# Nanobody mutations at the surface of a thiol-disulfide isomerase

A loop tryptophan, just ahead of two closely spaced cysteines, is the landmark of this site on a thiol-disulfide isomerase from Bacteroidota. Every structure and every judgement of binding here comes from computation rather than experiment.

Target sequence: MKKIIFSTVLLFSLAMAHGQTVFQQAQNEAKQTHKLILLSFSGSDWCVPCIRMHKSFFENPEFKKTADSLLVLVNADFPRNRKNQLDGNIKKQNEALADKYNPQGAFPYTLLLDENGTPLKIWSGMPDEAVEDWIKEIVTVYDKKYRNE

Starting nanobody (VHH): QLQLQESGPGLVKPSETLSLTCTVSGGSVSSDNYLWGWIRQPPGKGLEWIGDIYYFNSPYYNPSLENRVTISVDTSKNQFSLKLSSVTAADTAVYYCARLLPGERSGGGISVRGQGTLVTVSS

Computed backbone of the complex, before any changes:
Amino acid sequence: MKKIIFSTVLLFSLAMAHGQTVFQQAQNEAKQTHKLILLSFSGSDWCVPCIRMHKSFFENPEFKKTADSLLVLVNADFPRNRKNQLDGNIKKQNEALADKYNPQGAFPYTLLLDENGTPLKIWSGMPDEAVEDWIKEIVTVYDKKYRNE
Amino acid sequence: QLQLQESGPGLVKPSETLSLTCTVSGGSVSSDNYLWGWIRQPPGKGLEWIGDIYYFNSPYYNPSLENRVTISVDTSKNQFSLKLSSVTAADTAVYYCARLLPGERSGGGISVRGQGTLVTVSS
């Protein structure tokens, strides 16, 4: 019994590591918890409008509460500082996400996706609106997906 | 309305330093939202990004060139510059200054480009 459980857990763990990206894990979490995915592309240590968006939008306490309830966050980061370079596997995953979701490669670039990875809303650049209105847009998209069932 | 103009010597001897200046007119080099950068095109080849800089920050360079490159900004003259040391014939190219947007691929978002200036490294 315990050896069978141990073997099953090991095989599942190896399959998870081999076959799942960070984004695929986010899709599974979004499906299980009835959340949307917020996918953000940024240069966290060099991109000025990305840094402003992080401070004004992502660090906002009301956004954090909304994200905890409604979202799975995926940050596809492209740092420039050598001290901040990502693991090669994570870097490759971020590049693949950019090829699919951000083909022009613009920063900041933010997508609200369903659990299947289908875009529901896109913000190119820092949003023009105040953070409170940006949060309302997110909630509206969420409610349309999950409340109007 | 915004214009960029490269200036500097068209001929440089091997092992010396290539030095170019970009003069910005119809706008300010002190823009928070734009990078100022240098790109080049060797004869018969595609564009190669050299590096870029926010006017208030340290530059970022192409890893293949980074030990030979200096990019700087002079806000009082509304200019930014390139120095490329220890040049060889391989550094012969048309050099462009540019205003760039931030993005995943360095040098990929050209907002405005200068006319370019040919720099020949004579052996």
């Amino acid at each position: 019994m315990k050896k069978i459980i141990f073997s099953t857990v090991l095989l599942f763990s190896l399959a998870m590591a081999h076959g799942q990206t960070v984004f695929q894990q986010a899709q599974n979490e979004a499906k299980q918890t009835h959340k949307l995915i917020l996918l953000s592309f940024s240069g966290s240590d060099w991109c000025v409008p990305c840094i402003r968006m992080h401070k004004s939008f992502f660090e906002n306490p009301e956004f954090k509460k909304t994200a905890d309830s409604l979202l799975v966050l995926v940050n596809a980061d492209f740092p420039r500082n050598r001290k901040n370079q990502l693991d090669g596997n994570i870097k490759k995953q971020n590049e693949a996400l950019a090829d699919k979701y951000n083909p022009q490669g613009a920063f900041p670039y933010t997508l609200l996706l369903d659990e299947n990875g289908t875009p529901l809303k896109i913000w190119s650049g820092m949003p023009d609106e105040a953070v409170e209105d940006w949060i309302k847009e997110i909630v509206t998209v969420y409610d349309k997906k999950y409340r109007n069932e | 309305q915004l214009q960029l103009q490269e200036s500097g010597p068209g001929l440089v001897k091997p092992s010396e330093t290539l030095s170019l200046t970009c003069t910005v007119s119809g706008g300010s080099v002190s823009s928070d939202n734009y990078l100022w950068g240098w790109i080049r095109q060797p004869p018969g080849k595609g564009l190669e990004w050299i590096g870029d800089i926010y006017y208030f920050n340290s530059p970022y360079y192409n890893p293949s060139l980074e030990n030979r490159v200096t990019i700087s900004v002079d806000t009082s003259k509304n200019q930014f510059s390139l120095k490329l040391s220890s040049v060889t014939a391989a550094d012969t190219a048309v050099y462009y200054c540019a205003r760039l947007l931030p993005g995943e691929r360095s040098g990929g978002g050209i907002s405005v480009r200068g006319q370019g200036t040919l720099v020949t490294v004579s052996s």

Numbering is sequential along each chain, not an antibody scheme. In the starting model, the binder's CDR1 meets target Arg52, CDR2 reaches target Trp46, Val48 and Arg80, and CDR3 extends from that tryptophan to the target loop carrying Gly105 and Phe107. Each step mutates the parent, meaning the best binder so far.

1. Lysine goes in place of Asp32, a CDR1 residue salt-bridged to target Arg52. Predicted affinity is far lower. The variant has no reliable pose, probably because an attraction has become a repulsion between positive charges.

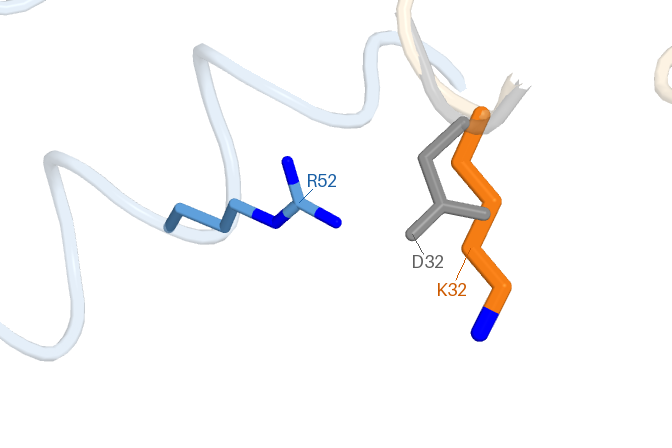
Lysine (orange) in place of Asp32 (gray), overlaid on the parent's pose beside target Arg52 (blue). Each close-up shows one of several predicted models, with close polar atoms joined by dashes; the text counts only contacts that most of the models share.

2. Alanine in place of Asp52 removes the CDR2 carboxylate that pairs with target Arg80. The modelled interaction gets much weaker, and the binder cannot be placed with confidence. That salt bridge looks like an anchor, for which a methyl group offers no substitute.

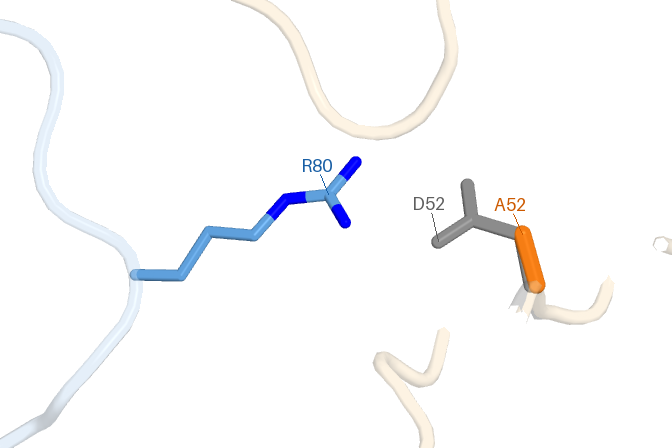
Alanine in place of Asp52, overlaid on the parent's pose, with target Arg80.

3. Isoleucine in place of Tyr60 comes with lysine in place of Glu104. The CDR2 tyrosine rests on target Arg80; the CDR3 glutamate lies against target Phe78 and Phe107, near Glu95, and shares a backbone hydrogen bond with Gly105. Predicted affinity is about the same, and the parent stays. The pose shifts: Ile60 still meets target Arg80, Lys104 has no lasting partner, and binder Asn33 settles against target Ala106. The rearrangement may offset the losses.

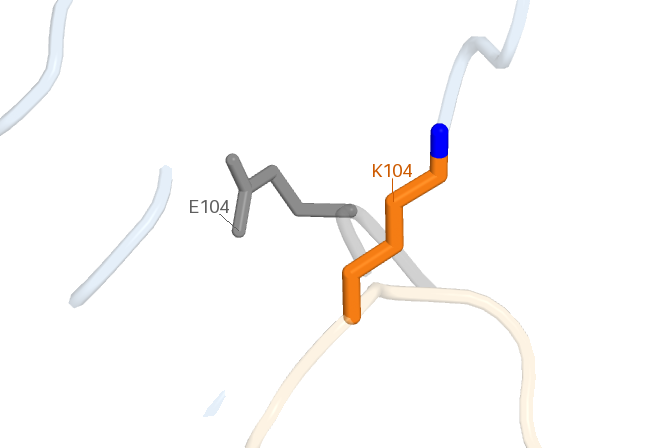
Lysine in place of Glu104, with the parent laid onto the new pose and no target residue near enough to draw.

4. In CDR1, aspartate goes in place of Asn33, which hydrogen-bonds to target Arg52. The modelled interaction gets much stronger, and this becomes the parent. The contact is now a salt bridge. Because the two side chains are nearly the same shape, the added charge is the likely cause.

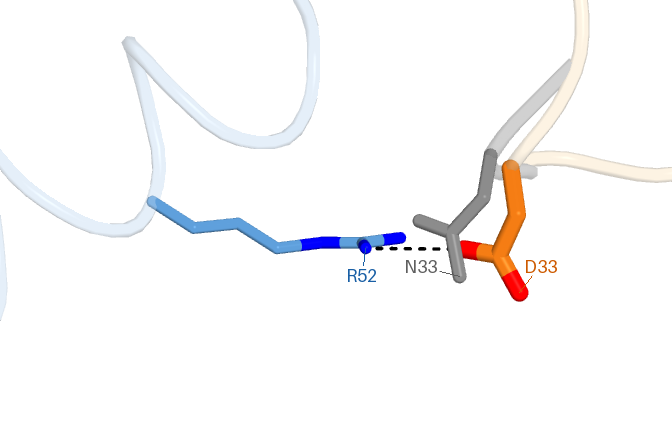
Aspartate in place of Asn33, with target Arg52.

5. Next is isoleucine in place of Tyr54, a CDR2 residue that lies against target Trp46 and Val48 and hydrogen-bonds to the Val48 backbone. Predicted affinity is much lower. No dependable pose emerges; a short, branched side chain presumably replaces neither the ring's reach nor its hydroxyl.

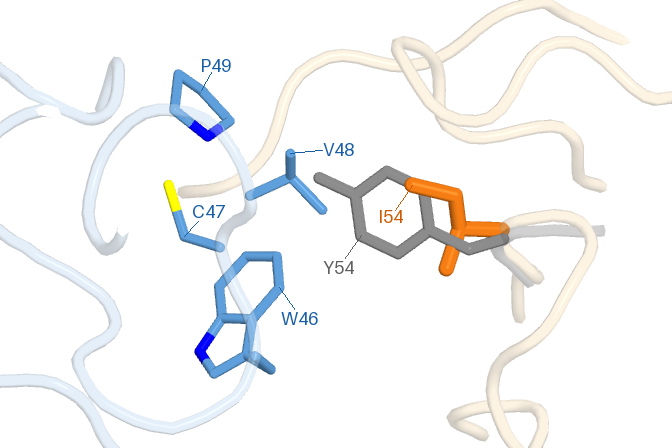
Isoleucine in place of Tyr54, overlaid on the parent's pose, with target Trp46 through Pro49.

6. Glutamate goes in place of Gly108, which only grazes target Gln104 from CDR3. The result is a far weaker modelled interaction, without a convincing pose. So light a contact does not explain this, though the loop may need glycine's flexibility or small size.

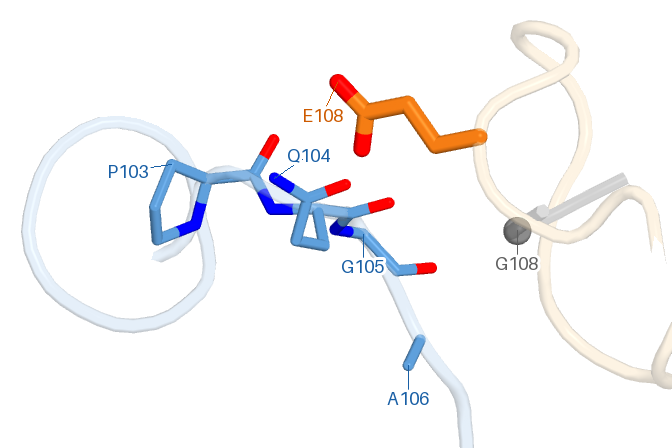
Glutamate in place of Gly108, overlaid on the parent's pose, with target Pro103 through Ala106.

7. Glycine in place of Asn57, a CDR2 residue with no regular target contact, accompanies isoleucine in place of Glu104, which sits against target Phe78 and Phe107 near Glu95. Predicted affinity is higher, and both mutations carry forward. Ile104 contacts both rings and target Gly105, keeping the backbone bond, while binder Phe56 gains target Val48. Relief of repulsion from target Glu95 is plausible, but the two mutations' effects cannot be separated.

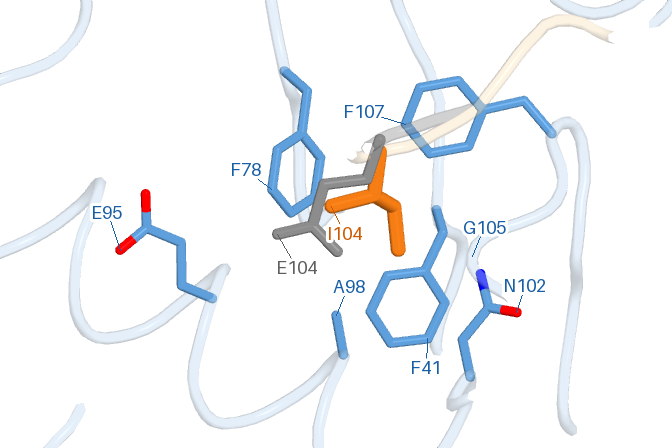
Isoleucine in place of Glu104, with target Phe78, Glu95, Gly105 and Phe107.

8. Tyrosine goes in place of Gly103, a CDR3 residue that skims target Trp46, Gly105, Ala106 and Phe107. The modelled interaction gets weaker. The ring lies along target Gln104, Gly105 and Ala106, and other contacts appear, including binder Leu35 on target Trp46, but binder Arg105 loses its salt bridge to target Asp99. Accommodating the ring may cost more than the packing returns.

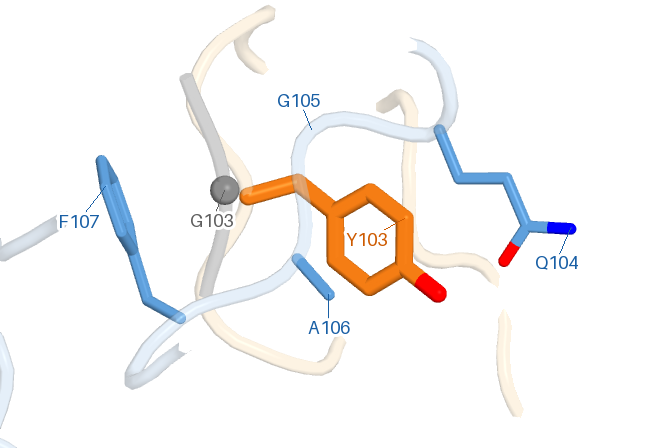
Tyrosine in place of Gly103, with target Gln104 through Phe107.

9. Isoleucine in place of Tyr54 returns on the current parent, where the tyrosine touches target Val48 and bonds to its backbone. Again predicted affinity is far lower. The binder shifts, bringing its Leu35 onto target Trp46, while Ile54 only brushes Trp46 and Val48. The lost packing and hydrogen bond probably both matter.

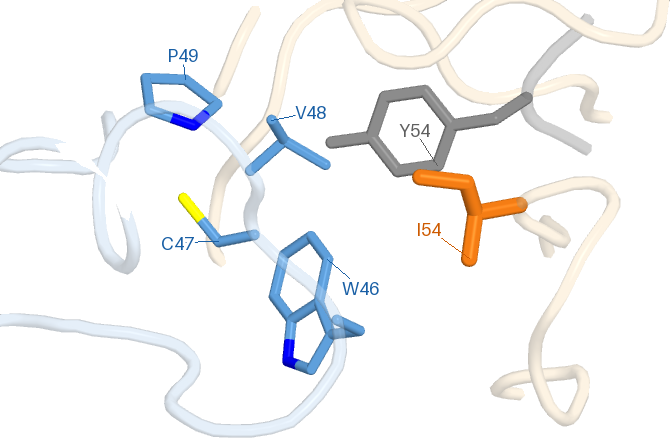
Isoleucine in place of Tyr54, with target Trp46, Cys47, Val48 and Pro49.

10. Tyrosine in place of Phe56, which leans on target Val48, is paired with arginine in place of Gly103, lightly touching the target's Gly105 loop. The modelled interaction is essentially unchanged, so neither is kept. Tyr56 retains its contact, Arg103 meets target Gly105 and Ala106, and binder Pro102 trades its backbone bond to target Phe107 for packing. Binder Arg105 lets go of target Asp99. Gains and losses may cancel.

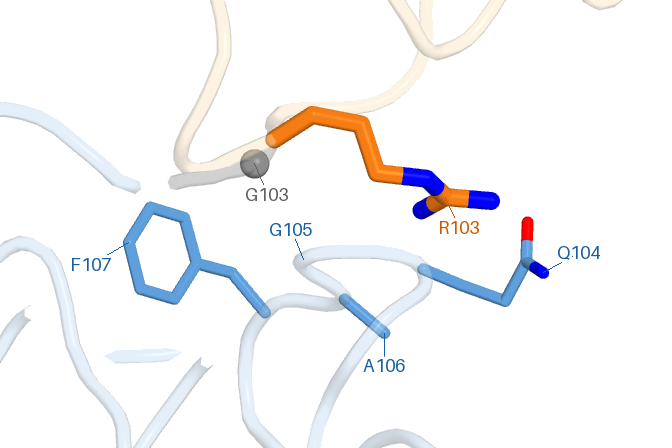
Arginine in place of Gly103, with target Gln104 through Phe107.

11. Phenylalanine in place of Tyr54 removes just the hydroxyl from the residue bonded to the target's Val48 backbone. Predicted affinity comes out much lower. The ring still sits against target Trp46 and Val48, but the hydrogen bond is gone, suggesting that packing alone is insufficient here.

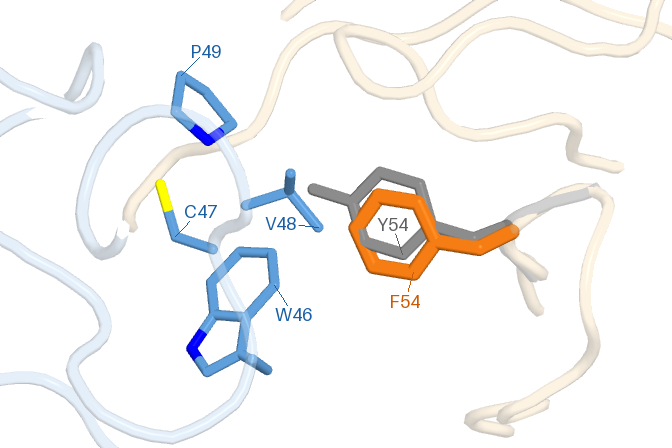
Phenylalanine in place of Tyr54, with target Trp46 through Pro49.

12. Leucine goes in place of Gly103, with its glancing contacts to target Trp46 and the Gly105 loop. The modelled interaction gets far weaker. Leu103 touches target Gly105, but binder Pro102 loses target Pro49 and its backbone bond to Phe107, and binder Arg105 loses target Asp99. Branched bulk may unseat the loop, although the contacts do not fully explain why the variant in step 10 fares better.

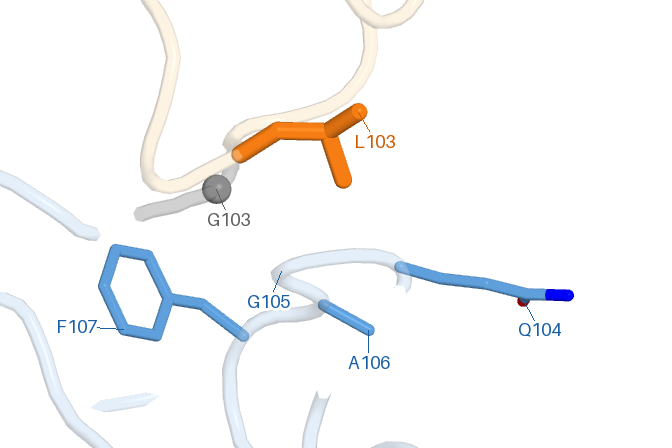
Leucine in place of Gly103, with target Gln104 through Phe107.

13. Arginine goes in place of Ile104, which nestles against target Phe78, Gly105 and Phe107. Predicted affinity is higher, making this the parent. Arg104 keeps those contacts and the backbone bond, adds target Ala98, and forms salt bridges with Glu95 and Asp99. Binder Arg105 gives up target Asp99, and binder Leu35 gains target Trp46. Arginine seems to suit both parts of this patch, offering a hydrocarbon stem to the rings and a charged tip to the helix's acids.

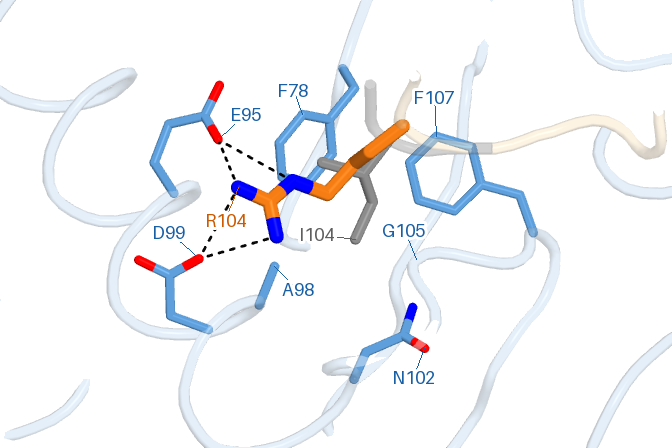
Arginine in place of Ile104, with target Phe78, Glu95, Asp99 and Phe107.

14. Leucine is tried in place of Tyr54, which contacts target Trp46 and Val48 and bonds to the latter's backbone. A weaker modelled interaction follows. Leu54 scarcely reaches Trp46, and binder Phe56 loses Val48. New contacts from binder Asp32 to target Val48, and from binder Arg104 to the target's Glu95 backbone, apparently cannot compensate.

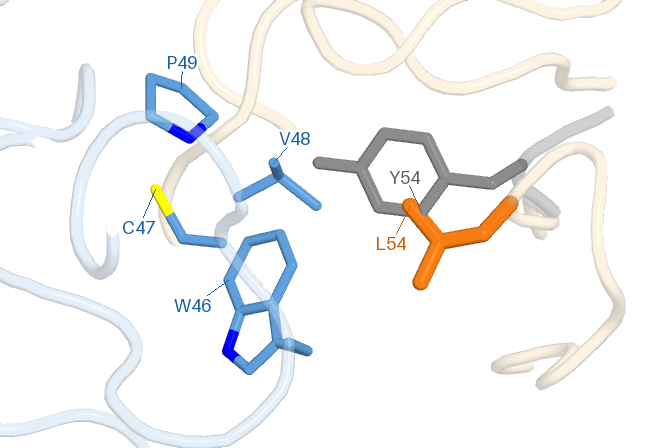
Leucine in place of Tyr54, with target Trp46 through Pro49.

15. Glutamate in place of Tyr60, which rests on target Arg80, comes with threonine in place of Gly107, which brushes target Pro103 and Gln104. Predicted affinity is far lower. Despite the prospect of a charge pair with Arg80, no trustworthy pose results. Lost packing or a crowded CDR3 could be responsible.

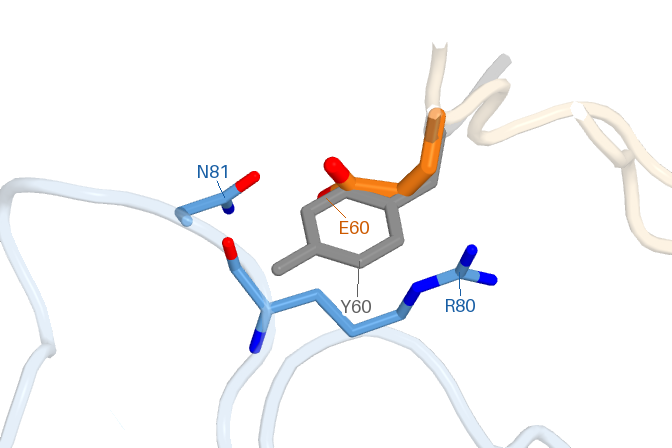
Glutamate in place of Tyr60, overlaid on the parent's pose, with target Arg80 and Asn81.

16. Tyrosine in place of Gly103 joins tryptophan in place of Arg104. The glycine skims the target's Gly105 loop, and the arginine bridges to target Glu95 and Asp99. The modelled interaction gets much weaker, leaving the pose uncertain. Tyrosine alone is unfavorable in step 8, and tryptophan cannot form salt bridges, so both may contribute.

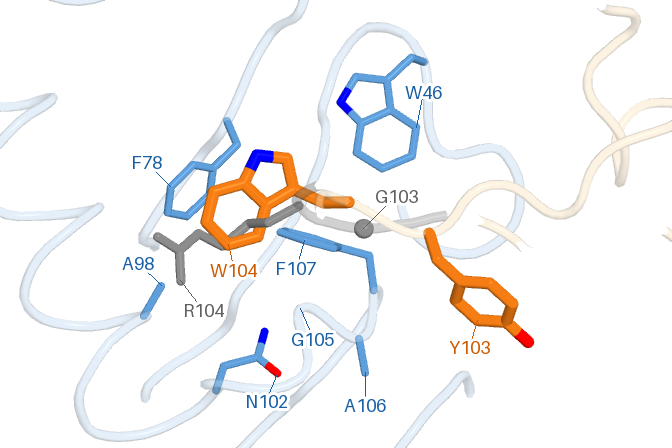
Tyrosine and tryptophan in place of Gly103 and Arg104, overlaid on the parent's pose, with target Trp46, Phe78 and Phe107.

17. Methionine goes in place of both Pro102, which covers target Trp46, Cys47 and Pro49, and Arg104, which spans the target's phenylalanines and acids. Predicted affinity ends up far lower. The methionines preserve the packing and backbone bonds, Met102 adds packing against target Phe107, and binder Tyr54 bonds to the target's Trp46 backbone. The missing salt bridges, the loss of proline's rigidity, or both may account for the drop.

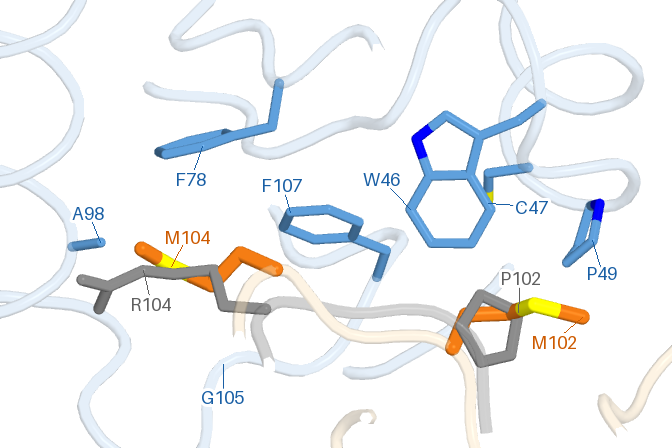
Methionines in place of Pro102 and Arg104, with target Trp46, Pro49, Phe78 and Phe107.

18. Glycine in place of Arg104 removes the side chain that runs past target Phe78 and Phe107 to Glu95 and Asp99. The modelled interaction gets weaker. Only the backbone bond to target Gly105 survives, which suggests that the side chain adds to what the main chain provides.

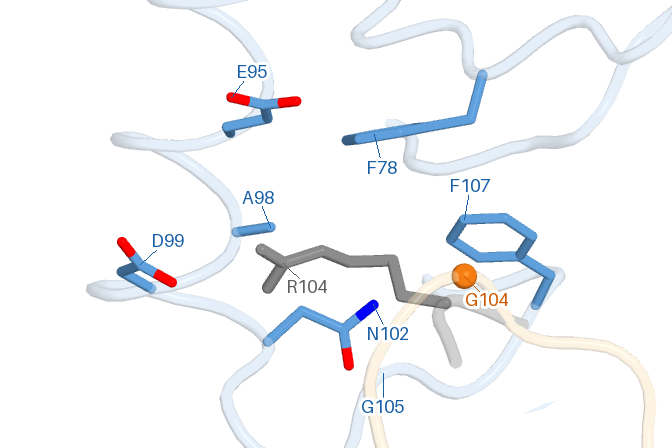
Glycine in place of Arg104, with target Phe78, Glu95, Asp99 and Gly105.

The best design is that of step 13, with a confidently modelled interface and far higher predicted affinity than the start. It carries aspartate in place of Asn33, glycine in place of Asn57 and arginine in place of Glu104.

Final sequence: QLQLQESGPGLVKPSETLSLTCTVSGGSVSSDDYLWGWIRQPPGKGLEWIGDIYYFGSPYYNPSLENRVTISVDTSKNQFSLKLSSVTAADTAVYYCARLLPGRRSGGGISVRGQGTLVTVSS

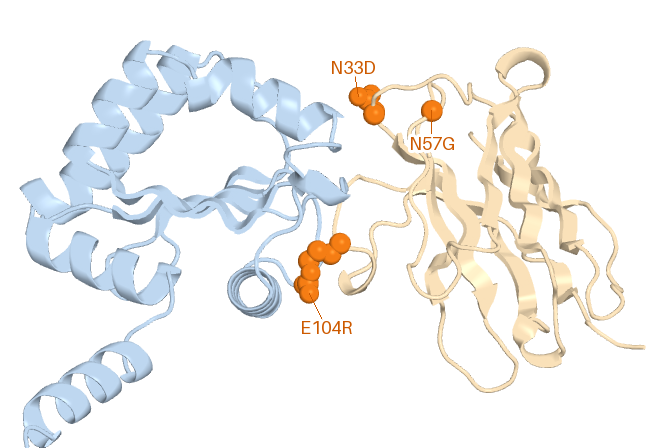
The final complex, with the target pale blue, the binder pale orange and side chains that differ from the start as orange spheres.

The predictions favor a binder that meets the target's arginines with acids: aspartates at 32 and 33 near target Arg52, and at 52 opposite target Arg80, where binder Tyr60 also packs. Around target Trp46 and Val48, they favor binder Tyr54 with both ring and hydroxyl, accompanied in the best model by nonpolar Leu35, Phe56 and Pro102. In CDR3, positions 102 and 104 make backbone bonds to target Phe107 and Gly105, and arginine does best at 104, combining packing with salt bridges to target Glu95 and Asp99. Charge alone may not suffice there, since lysine, tried alongside another mutation, finds no partner.

The predictions argue against reversing the charge at binder position 32, removing it at 52, or replacing Tyr54. Binder glycines 103 and 108, and possibly 107, are best left alone: they make little contact, yet no variant with a larger residue there raises predicted affinity.